The target is a Rieske domain-containing protein from the Terrabacteria group.

Target sequence: MYMSVSRSTYRHRLSSEDVRKTRILITKDAWKLFPGPGERVALRIGARRFDAEIKSERCACVPPEHEHYHLICPALKGQSGFKNGALVVIAKDSDGGYRFVEERG

Starting antibody Fv, with its heavy (H:) and light (L:) chains each numbered sequentially: VH: EVQLVQSGAEVKKPGESLKISCKGSGYISDFDAIGWVRQMPGKGLEWMGMIKPFWGTTRYSPSFQGQVTISADKSITTAYLQWSSLKASDTAMYYCARANFSDSQGALDPWGQGTLVTVSS VL: DIVMTQTPLSSPVTLGQPASISCRSSQSLLNSFGDTILSWLQQRPGQPPRLLIYKASNRASGVPDRFSGSGAGTDFTLKISRVEAEDVGVYYCMQSLQKPYTFGGGTKVEIK

In silico complex, binder last:
């Protein structure tokens, strides 16, 4: 079988903090999938396209001081797949946009 | 504390090349960008562009696209501004500044001390 | 490009009196998270610029509380409640909502 689709994806299990703050933690191994802080990106959720932003945040909760990298999109609030413990997938499209995809349990 | 130290003043002739540097000290986040700002004698501030060293990506103001090259060497925390062929109109003070995305959504802090570039025949 | 317009161009003030500087943007500086992406910079004579205010109203570390920023949307104000001799210099507003980042033309504060 030949797969012609070229796609980068990020898989993440949502924490209670992610859901409470309406954000998705991006782990360091996936930082280069995204364009970096201060860039606006399009996030598709279902058939709709929404604005999202990449934000870094300084944290001293566990020494040494470090930074967290988050995808922030207010439209995630209330989406059925956006709940604590859900496994979510963010896929980068060939046009540079992103899709939020709920992983079936 | 983050500090930016720029290379020293330059006196050049038209047509010569030049590469000036901006070295960071302290802990500079992988998320930060280093921007370059021109101030012509007696004039205001002009954003030239910036580089995100971790991503290796640059963004230029349209006014400076193709006129200068912005680059970085992440291993020594240094950004560069470079001309292949200087003009007398390039005479100005050049500042680097960190675009802070952790706290302020790209506000410029800190600033380097500036590099005066004088281009005359 | 977002055009930033400052008024006045020059603000001579008496020591101890207030100063007020206006900045207007050609479009809203509000991002999708409700933050206003406007900064104020101070450039004292012979010195590099210094960040005073970020996100329209937050003072940077070490900035005296006589400096305050306000405004939303397209209209912004920097106030100095009591001008001191060290406040002489040129003040710039700047937006970092979108590239290219742009500055206002500057307002010179001087003691009369």
């Amino acid at each position: 079988m030949y797969m012609s689709v070229s796609r980068s994806t990020y898989r993440h299990r949502l924490s209670s903090e992610d859901v409470r703050k309406t954000r998705i933690l991006i782990t360091k191994d996936a930082w280069k999938l995204f364009p970096g802080p201060g860039e606006r990106v399009a996030l598709r959720i279902g058939a709709r396209r929404f604005d999202a932003e990449i934000k870094s945040e300084r944290c001293a909760c566990v020494p040494p001081e470090h930074e967290h990298y988050h995808l922030i999109c207010p439209a995630l609030k209330g989406q059925s797949g956006f709940k604590n413990g859900a496994l979510v997938v963010i896929a980068k499209d060939s046009d540079g946009g992103y899709r939020f995809v709920e992983e079936r349990g | 504390e983050v500090q930016l130290v720029q290379s020293g003043a330059e006196v050049k002739k038209p047509g010569e090349s030049l590469k000036i540097s901006c070295k960071g000290s302290g802990y500079i986040s992988d998320f930060d960008a280093i921007g370059w700002v021109r101030q012509m004698p007696g004039k205001g501030l002009e954003w030239m562009g910036m580089i995100k060293p971790f991503w290796g990506t640059t963004r230029y103001s349209p006014s400076f696209q193709g006129q200068v090259t912005i680059s970085a060497d992440k291993s020594i925390t240094t950004a560069y501004l470079q001309w292949s062929s200087l003009k007398a109109s390039d005479t100005a003070m050049y500042y680097c500044a960190r675009a802070n995305f952790s706290d302020s959504q790209g506000a410029l802090d800190p600033w380097g001390q500036g590099t005066l570039v004088t281009v005359s025949s | 490009d977002i055009v930033m317009t400052q008024t006045p161009l020059s603000s001579p003030v008496t020591l101890g009196q207030p100063a007020s500087i206006s900045c207007r943007s050609s479009q809203s500086l509000l991002n999708s998270f409700g933050d206003t992406i406007l900064s104020w910079l101070q450039q004292r004579p012979g010195q590099p610029p210094r960040l005073l205010i970020y996100k329209a109203s937050n003072r940077a570390s070490g900035v005296p509380d006589r400096f305050s920023g306000s405004g939303a949307g397209t209209d912004f104000t920097l106030k100095i409640s009591r001008v001191e001799a060290e406040d002489v210099g040129v003040y710039y507003c700047m937006q970092s909502l979108q590239k290219p980042y742009t500055f206002g033309g500057g307002t010179k504060v001087e003691i009369k």

All structures and binding outcomes described here are computational predictions, and none has been measured.

## Design 1: H:D32L

The first substitution replaced H:Asp32 in CDR-H1 with leucine. The starting antibody could not be placed reliably on the target, so the aspartate's contacts were unknown.

Compared with the start, the H:D32L variant was predicted to bind tighter, and it became the working design. H:Leu32 rested against target Pro37 and Glu67. Adding nonpolar surface or removing a negative charge near Glu67 may have helped in this sequence, although there was no starting pose to compare.

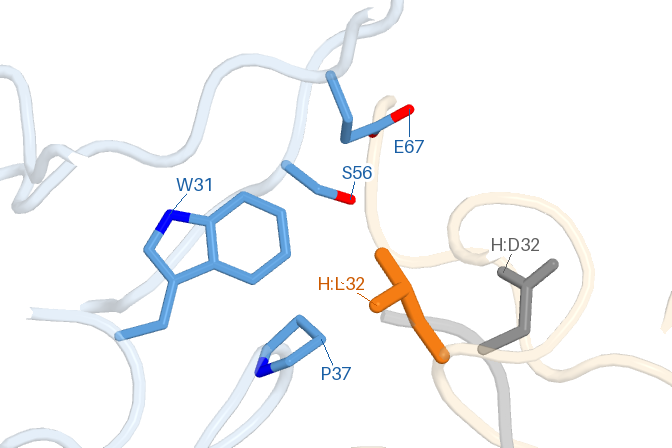
H:D32L is shown with the old side chain in gray, the new one in orange, and target Trp31, Pro37, Ser56 and Glu67 in blue. Throughout, dashed lines are the polar contacts of just the one model drawn; a bond that most other predictions lack is treated as absent in the text.

## Design 2: H:K52Q

H:Lys52 in CDR-H2 was changed to glutamine. The lysine had formed a salt bridge with target Glu39 and a hydrogen bond to the backbone of Pro37, in the same loop.

H:K52Q likely left complex formation about the same, and the working design kept its lysine. Glutamine preserved the backbone bond and lay against target Gly36, but lacked the salt bridge. Elsewhere, H:Ser102 settled against target Ser56, and L:Lys99 gained a hydrogen bond to the backbone of target Gly38. These additions may have offset the lost charge pair.

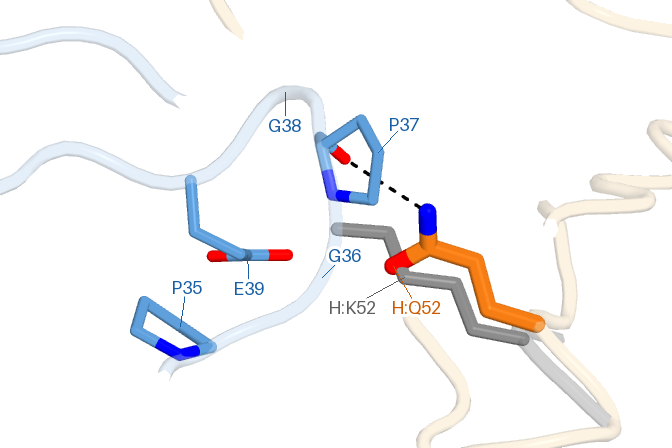
H:K52Q is shown beside the target stretch from Pro35 to Glu39.

## Design 3: L:F33M

Methionine replaced L:Phe33 in CDR-L1, whose ring had contacted target Ala52, Glu53 and Pro74.

For the L:F33M variant, the predicted strength of binding shrank, so phenylalanine stayed. Methionine reached only Pro74, and the hydrogen bond from H:Ser29 to target Glu67 also disappeared. Both side chains are hydrophobic, but a broad, rigid ring probably covered this patch better than a narrow, flexible chain.

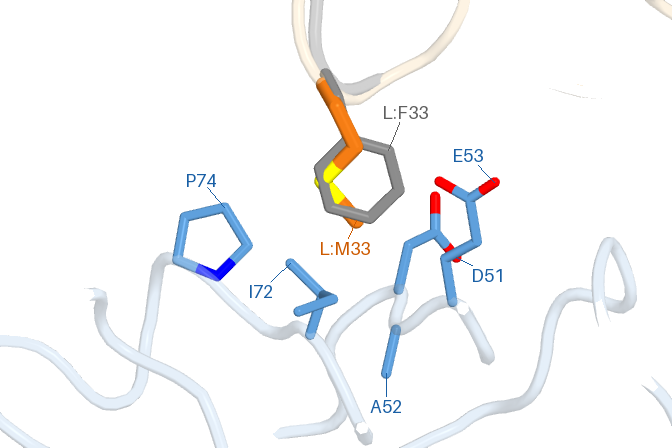
L:F33M is shown with target Asp51, Ala52, Glu53, Ile72 and Pro74.

## Design 4: H:W55R

This design put arginine in place of H:Trp55 in CDR-H2. The tryptophan had nestled among target Trp31, Pro35, Gly36, Pro37 and Tyr69, and had hydrogen-bonded to the backbone of Trp31 and Phe34.

Against the working design, the H:W55R variant was predicted to bind far more weakly and was set aside. It yielded no dependable model of the complex from which to read new contacts. A surface built largely of aromatic rings and prolines would plausibly be a poor place to bury a positive charge.

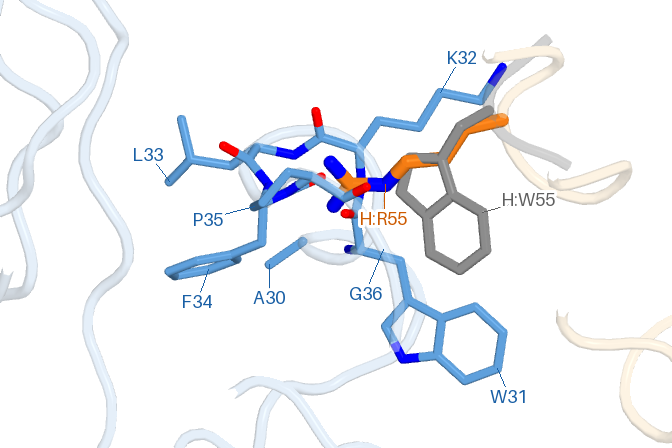
H:W55R is laid onto the earlier design's pose, beside target residues Ala30 to Gly36.

## Design 5: H:W55H and H:S102L

Here H:Trp55 became histidine, while H:Ser102 in CDR-H3 became leucine. The tryptophan had occupied the patch around target Trp31, and the serine had hydrogen-bonded to the side chain and backbone of target Ser56.

Together, the substitutions likely disfavored complex formation by a large margin, and the pair was dropped. The antibody's position on the target became uncertain. Histidine is smaller and more polar than tryptophan and may have suited the patch poorly, but this design could not separate its effect from that of the leucine.

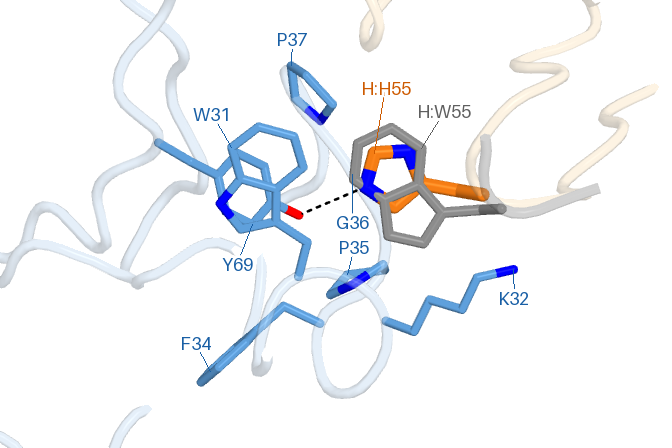
H:W55H is shown with target Trp31, Lys32, Phe34 to Pro37, and Tyr69.

## Design 6: H:W55H and L:L97G

Histidine again replaced H:Trp55 at the patch around target Trp31, this time alongside glycine in place of L:Leu97. That CDR-L3 leucine had made no consistent contact with the target.

For this variant, the computed strength of binding fell, and the working design was unchanged. Again, no trustworthy pose emerged. The histidine shared with the previous design was a reasonable suspect, but it was never tested alone, and glycine could also have loosened CDR-L3.

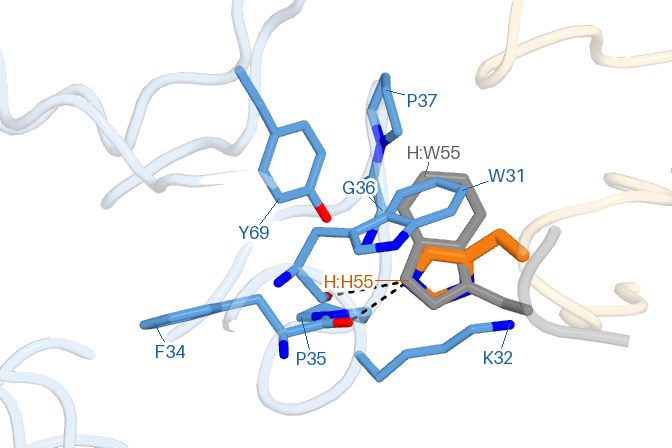
H:W55H is shown near target Trp31, Pro35, Gly36, Pro37 and Tyr69.

## Design 7: H:W55F and L:I37N

H:Trp55 was next changed to phenylalanine, and L:Ile37 in CDR-L1 to asparagine. The tryptophan had supplied ring packing and backbone hydrogen bonds around target Trp31, whereas the isoleucine had no lasting target contact.

This variant was predicted to bind tighter than the working design, and both substitutions were carried forward. H:Phe55 still met target Trp31, Pro35, Gly36, Pro37 and Tyr69, though without the hydrogen bonds. L:Asn37 found no steady partner on the target.

Nearby, H:Thr57 gained a hydrogen bond to the backbone of target Pro35, and H:Lys52 traded its backbone bond for packing against target Pro37 and Glu39. H:Tyr27 and H:Ser29 stopped packing against target Glu65 and Glu67, respectively. The variants at heavy position 55 suggested that a hydrophobic ring mattered more than hydrogen bonding there, although this gain could be credited only to the pair.

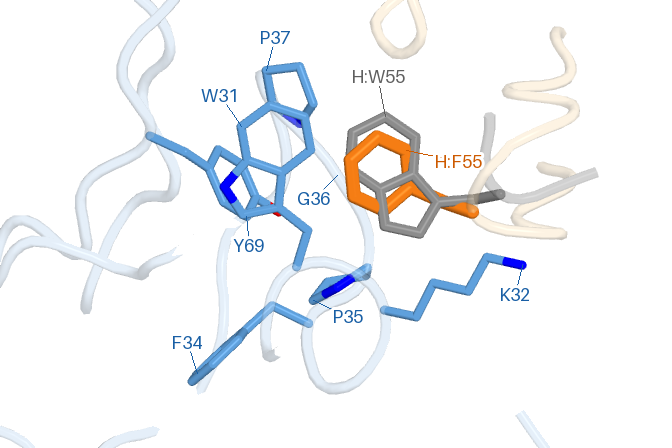
H:W55F is shown among target Trp31, Lys32, Phe34 to Pro37, and Tyr69.

## Design 8: H:R59H

Histidine replaced H:Arg59, a CDR-H2 residue that had formed a salt bridge with target Glu39.

H:R59H likely disfavored complex formation and was not kept. Histidine offered Glu39 a hydrogen bond instead, and H:Lys52 lost its packing along that loop while regaining its bond to the backbone of target Pro37. New contacts from L:Phe33 to target Pro74 and from L:Asp35 to target Lys55 did not appear to compensate. Being shorter and mostly neutral, histidine was probably a poorer partner for the carboxylate.

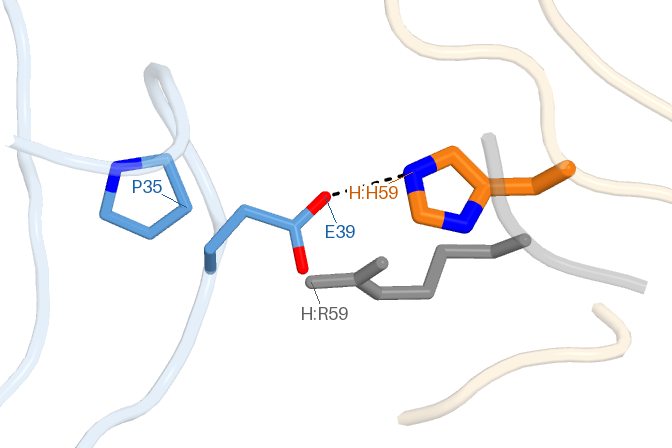
H:R59H is shown with target Pro35 and Glu39.

## Design 9: H:K52Q

Glutamine was tried again at heavy position 52, now in the presence of H:Phe55 and L:Asn37. In this setting the lysine had lain along target Gly36, Pro37 and Glu39, in addition to its salt bridge with Glu39.

For this H:K52Q variant, the modelled strength of binding declined, and lysine remained. Glutamine contacted Gly36 and hydrogen-bonded to the Pro37 backbone. H:Thr57 lost its bond to target Pro35, and L:Ser32 lost a hydrogen bond to target Glu53 and its packing against Pro74. Meanwhile, L:Phe33 reached Pro74 and L:Asp35 paired with target Lys55. The lysine had more packing to give up than in design 2, which may explain the different result.

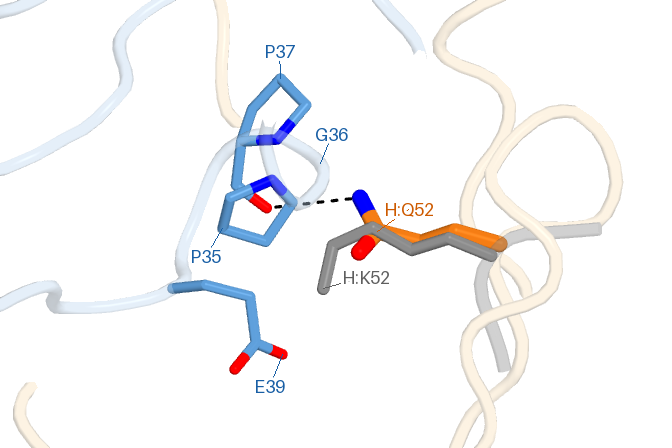
H:K52Q is shown with target Pro35, Gly36, Pro37 and Glu39.

## Design 10: H:S29R

H:Ser29 in CDR-H1, which had hydrogen-bonded to target Glu67, was changed to arginine.

Relative to the working design, the H:S29R variant was expected to bind more weakly, so serine was retained. Despite its complementary charge, arginine made no stable contact with Glu67 or any other target residue. The light-chain contacts also shifted as they had in design 9. The spacing here probably suited a short hydroxyl side chain better than a long charged one.

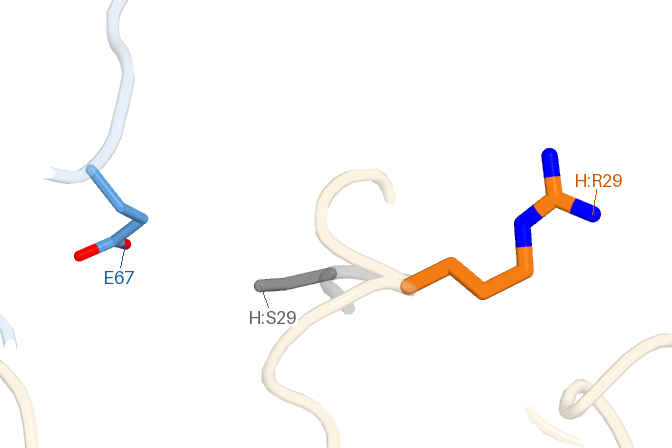
H:S29R is shown with target Glu67.

## Design 11: H:L32D and H:S102L

This design returned H:Leu32 to aspartate and changed H:Ser102 to leucine. By now H:Leu32 had no persistent target contact, while the serine had hydrogen bonds to target Ser56 and Glu67 and rested against Glu57.

The combination likely favored complex formation, and it became the working design. H:Leu102 spread across the target's strand residues Ser56, Glu57, Arg58 and Glu67, while H:Asp32 made no regular contact. Hydrogen bonds appeared from H:Tyr27 to target Glu67 and from the H:Phe101 backbone to target Ser56. H:Lys52 regained its bond to the backbone of target Pro37 and stopped packing against Glu39.

Charged side chains have nonpolar stems that leucine can cover, which offered a plausible explanation, though H:S102L was not tested alone. The result also suggested that leucine at heavy position 32 was dispensable in this background, and that H:Leu102 was the less likely cause of the decline in design 5.

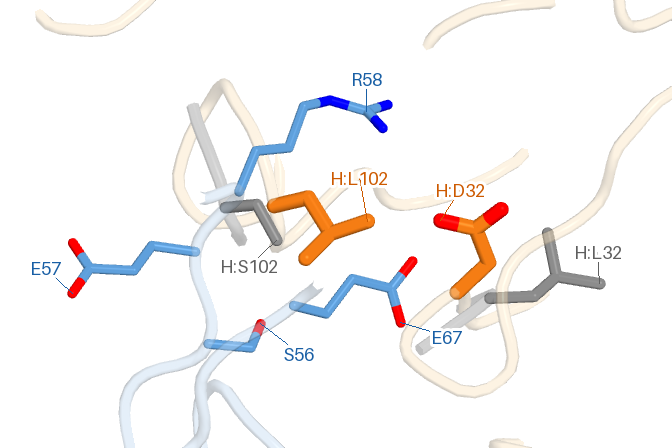
H:S102L and H:L32D are shown with target Ser56, Glu57, Arg58 and Glu67.

## Design 12: H:Y27F

Changing H:Tyr27 in CDR-H1 to phenylalanine removed the hydroxyl from a residue that had hydrogen-bonded to target Glu67.

For the H:Y27F variant, the predicted strength of binding held about level, and tyrosine stayed in the working design. Phenylalanine only grazed Glu67. The hydrogen bond apparently added little, perhaps because water or H:Ser29 could satisfy the carboxylate.

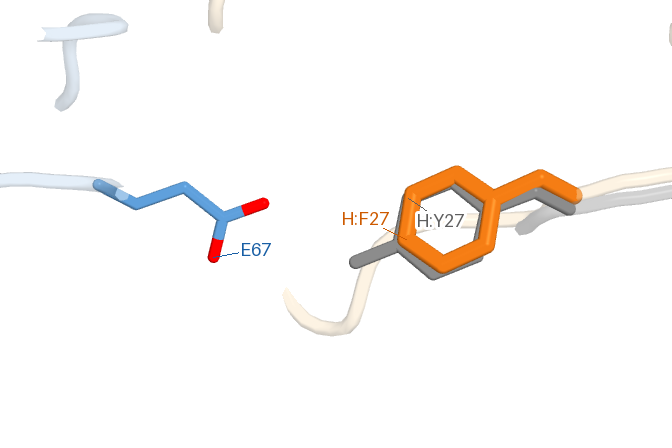
H:Y27F is shown beside target Glu67.

## Design 13: H:M50Q and H:F101L

H:Met50 in CDR-H2 became glutamine, and H:Phe101 in CDR-H3 became leucine. The methionine had only brushed target Glu39. The phenylalanine had covered target Pro37 and Gly38, with its backbone hydrogen-bonded to Ser56.

Compared with the working design, this variant was predicted to bind much more weakly and was discarded. Its pose was too uncertain to interpret. Leucine may have fitted the Pro37 loop less well than a flat ring, or glutamine may have disturbed the antibody's own packing. Either or both could have been responsible.

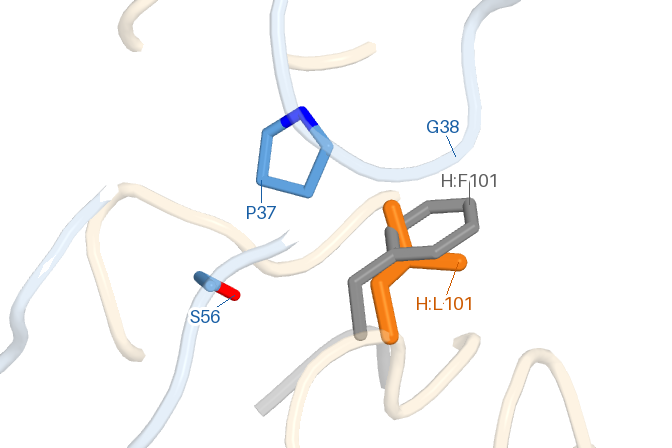
H:F101L is shown with target Pro37, Gly38 and Ser56.

## Design 14: H:F31T

Threonine replaced H:Phe31 in CDR-H1, which had touched target Trp31, Pro37, Ser56, Glu67 and Tyr69.

H:F31T likely left complex formation essentially unaffected and was not adopted. Threonine still reached Trp31, Pro37 and Ser56, and H:Asp30 gained a salt bridge with target Lys28. The H:Phe101 backbone bond to target Ser56 and the packing of H:Asp103 against target Arg58 were lost. The retained contacts and new charge pair may have been enough to balance the losses.

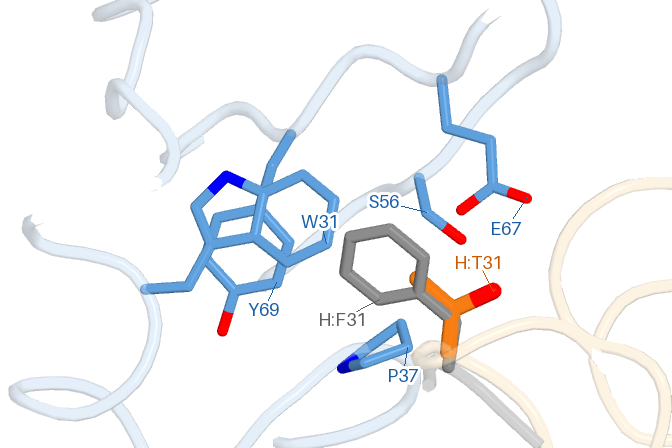
H:F31T is shown with target Trp31, Pro37, Ser56, Glu67 and Tyr69.

## Design 15: H:K52Q

Glutamine replaced H:Lys52 in the working design that now carried H:Asp32 and H:Leu102. The lysine had contacted target Gly36 and Pro37, hydrogen-bonded to the Pro37 backbone and formed a salt bridge with Glu39.

For this H:K52Q variant, the predicted strength of binding grew, and the substitution was kept. Glutamine preserved the Gly36 contact and the backbone bond. L:Phe33 gained contact with target Ile54, while H:Thr57 lost its bond to target Pro35 and H:Asp103 its packing against target Arg58.

Unlike in design 9, the lysine had not been packed against Glu39, so it may have been easier to replace. The contacts did not fully explain the gain, however. The same substitution had been neutral, unfavorable and favorable in turn, depending on the surrounding sequence.

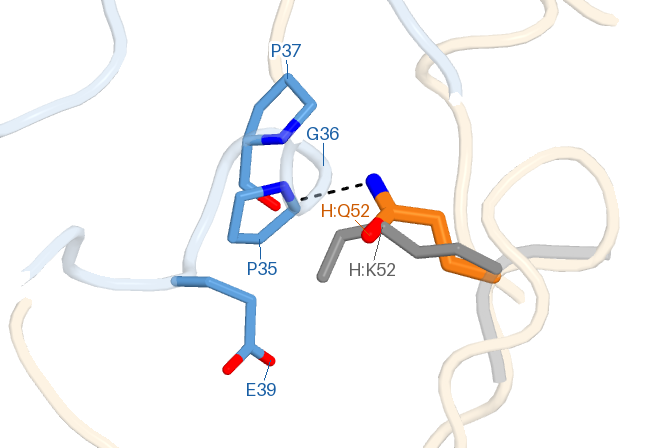
H:K52Q is shown next to target Pro35, Gly36, Pro37 and Glu39.

## The resulting antibody

Design 15 was the best overall and was predicted to bind far more tightly than the start. It carried H:K52Q, H:W55F, H:S102L and L:I37N, and its interface was modelled with confidence.

Final sequence: VH: EVQLVQSGAEVKKPGESLKISCKGSGYISDFDAIGWVRQMPGKGLEWMGMIQPFFGTTRYSPSFQGQVTISADKSITTAYLQWSSLKASDTAMYYCARANFLDSQGALDPWGQGTLVTVSS VL: DIVMTQTPLSSPVTLGQPASISCRSSQSLLNSFGDTNLSWLQQRPGQPPRLLIYKASNRASGVPDRFSGSGAGTDFTLKISRVEAEDVGVYYCMQSLQKPYTFGGGTKVEIK

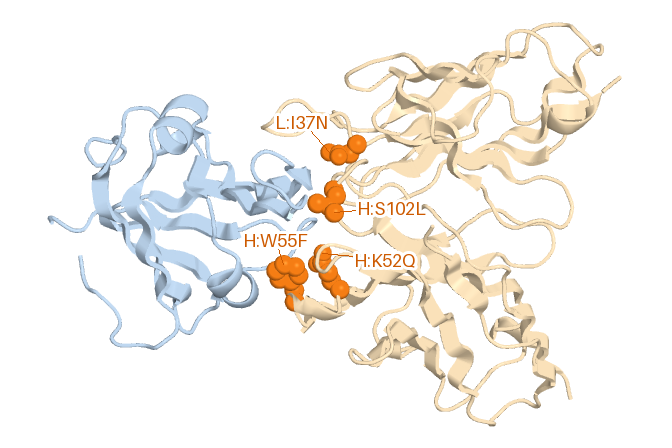
The whole final complex is shown with the target in pale blue, the antibody in pale orange and the side chains that differ from the start as orange spheres.

## What the predictions favored

The predictions favored hydrophobic rings against the target surface formed by Trp31, Pro35 to Gly38, and Tyr69. H:Phe55 and H:Phe101 covered it, joined by H:Phe31 and the untested H:Phe54. Heavy position 55 accepted tryptophan or phenylalanine, while heavy position 31 also tolerated threonine.

Target Glu39 was best served by a long, positive side chain at H:Arg59, with L:Lys99 also forming a salt bridge. Heavy position 52 could hydrogen-bond to the backbone of target Pro37 with either lysine or glutamine, and the preference depended on the background.

Along the target's strands, the favored design placed the aliphatic H:Leu102 across Ser56 to Arg58, the acidic H:Asp103 against Arg58 and the small, polar H:Ser29 at Glu67. The H:Tyr27 hydroxyl appeared optional. L:Ser32 hydrogen-bonded to target Glu53, and the ring of L:Phe33 covered target Glu53 to Lys55 and Ile72.

The predictions argued against arginine at heavy positions 29 and 55, histidine at heavy position 59 and methionine at light position 33. H:W55H, L:L97G, H:M50Q and H:F101L also warranted caution, although each was seen only alongside another substitution.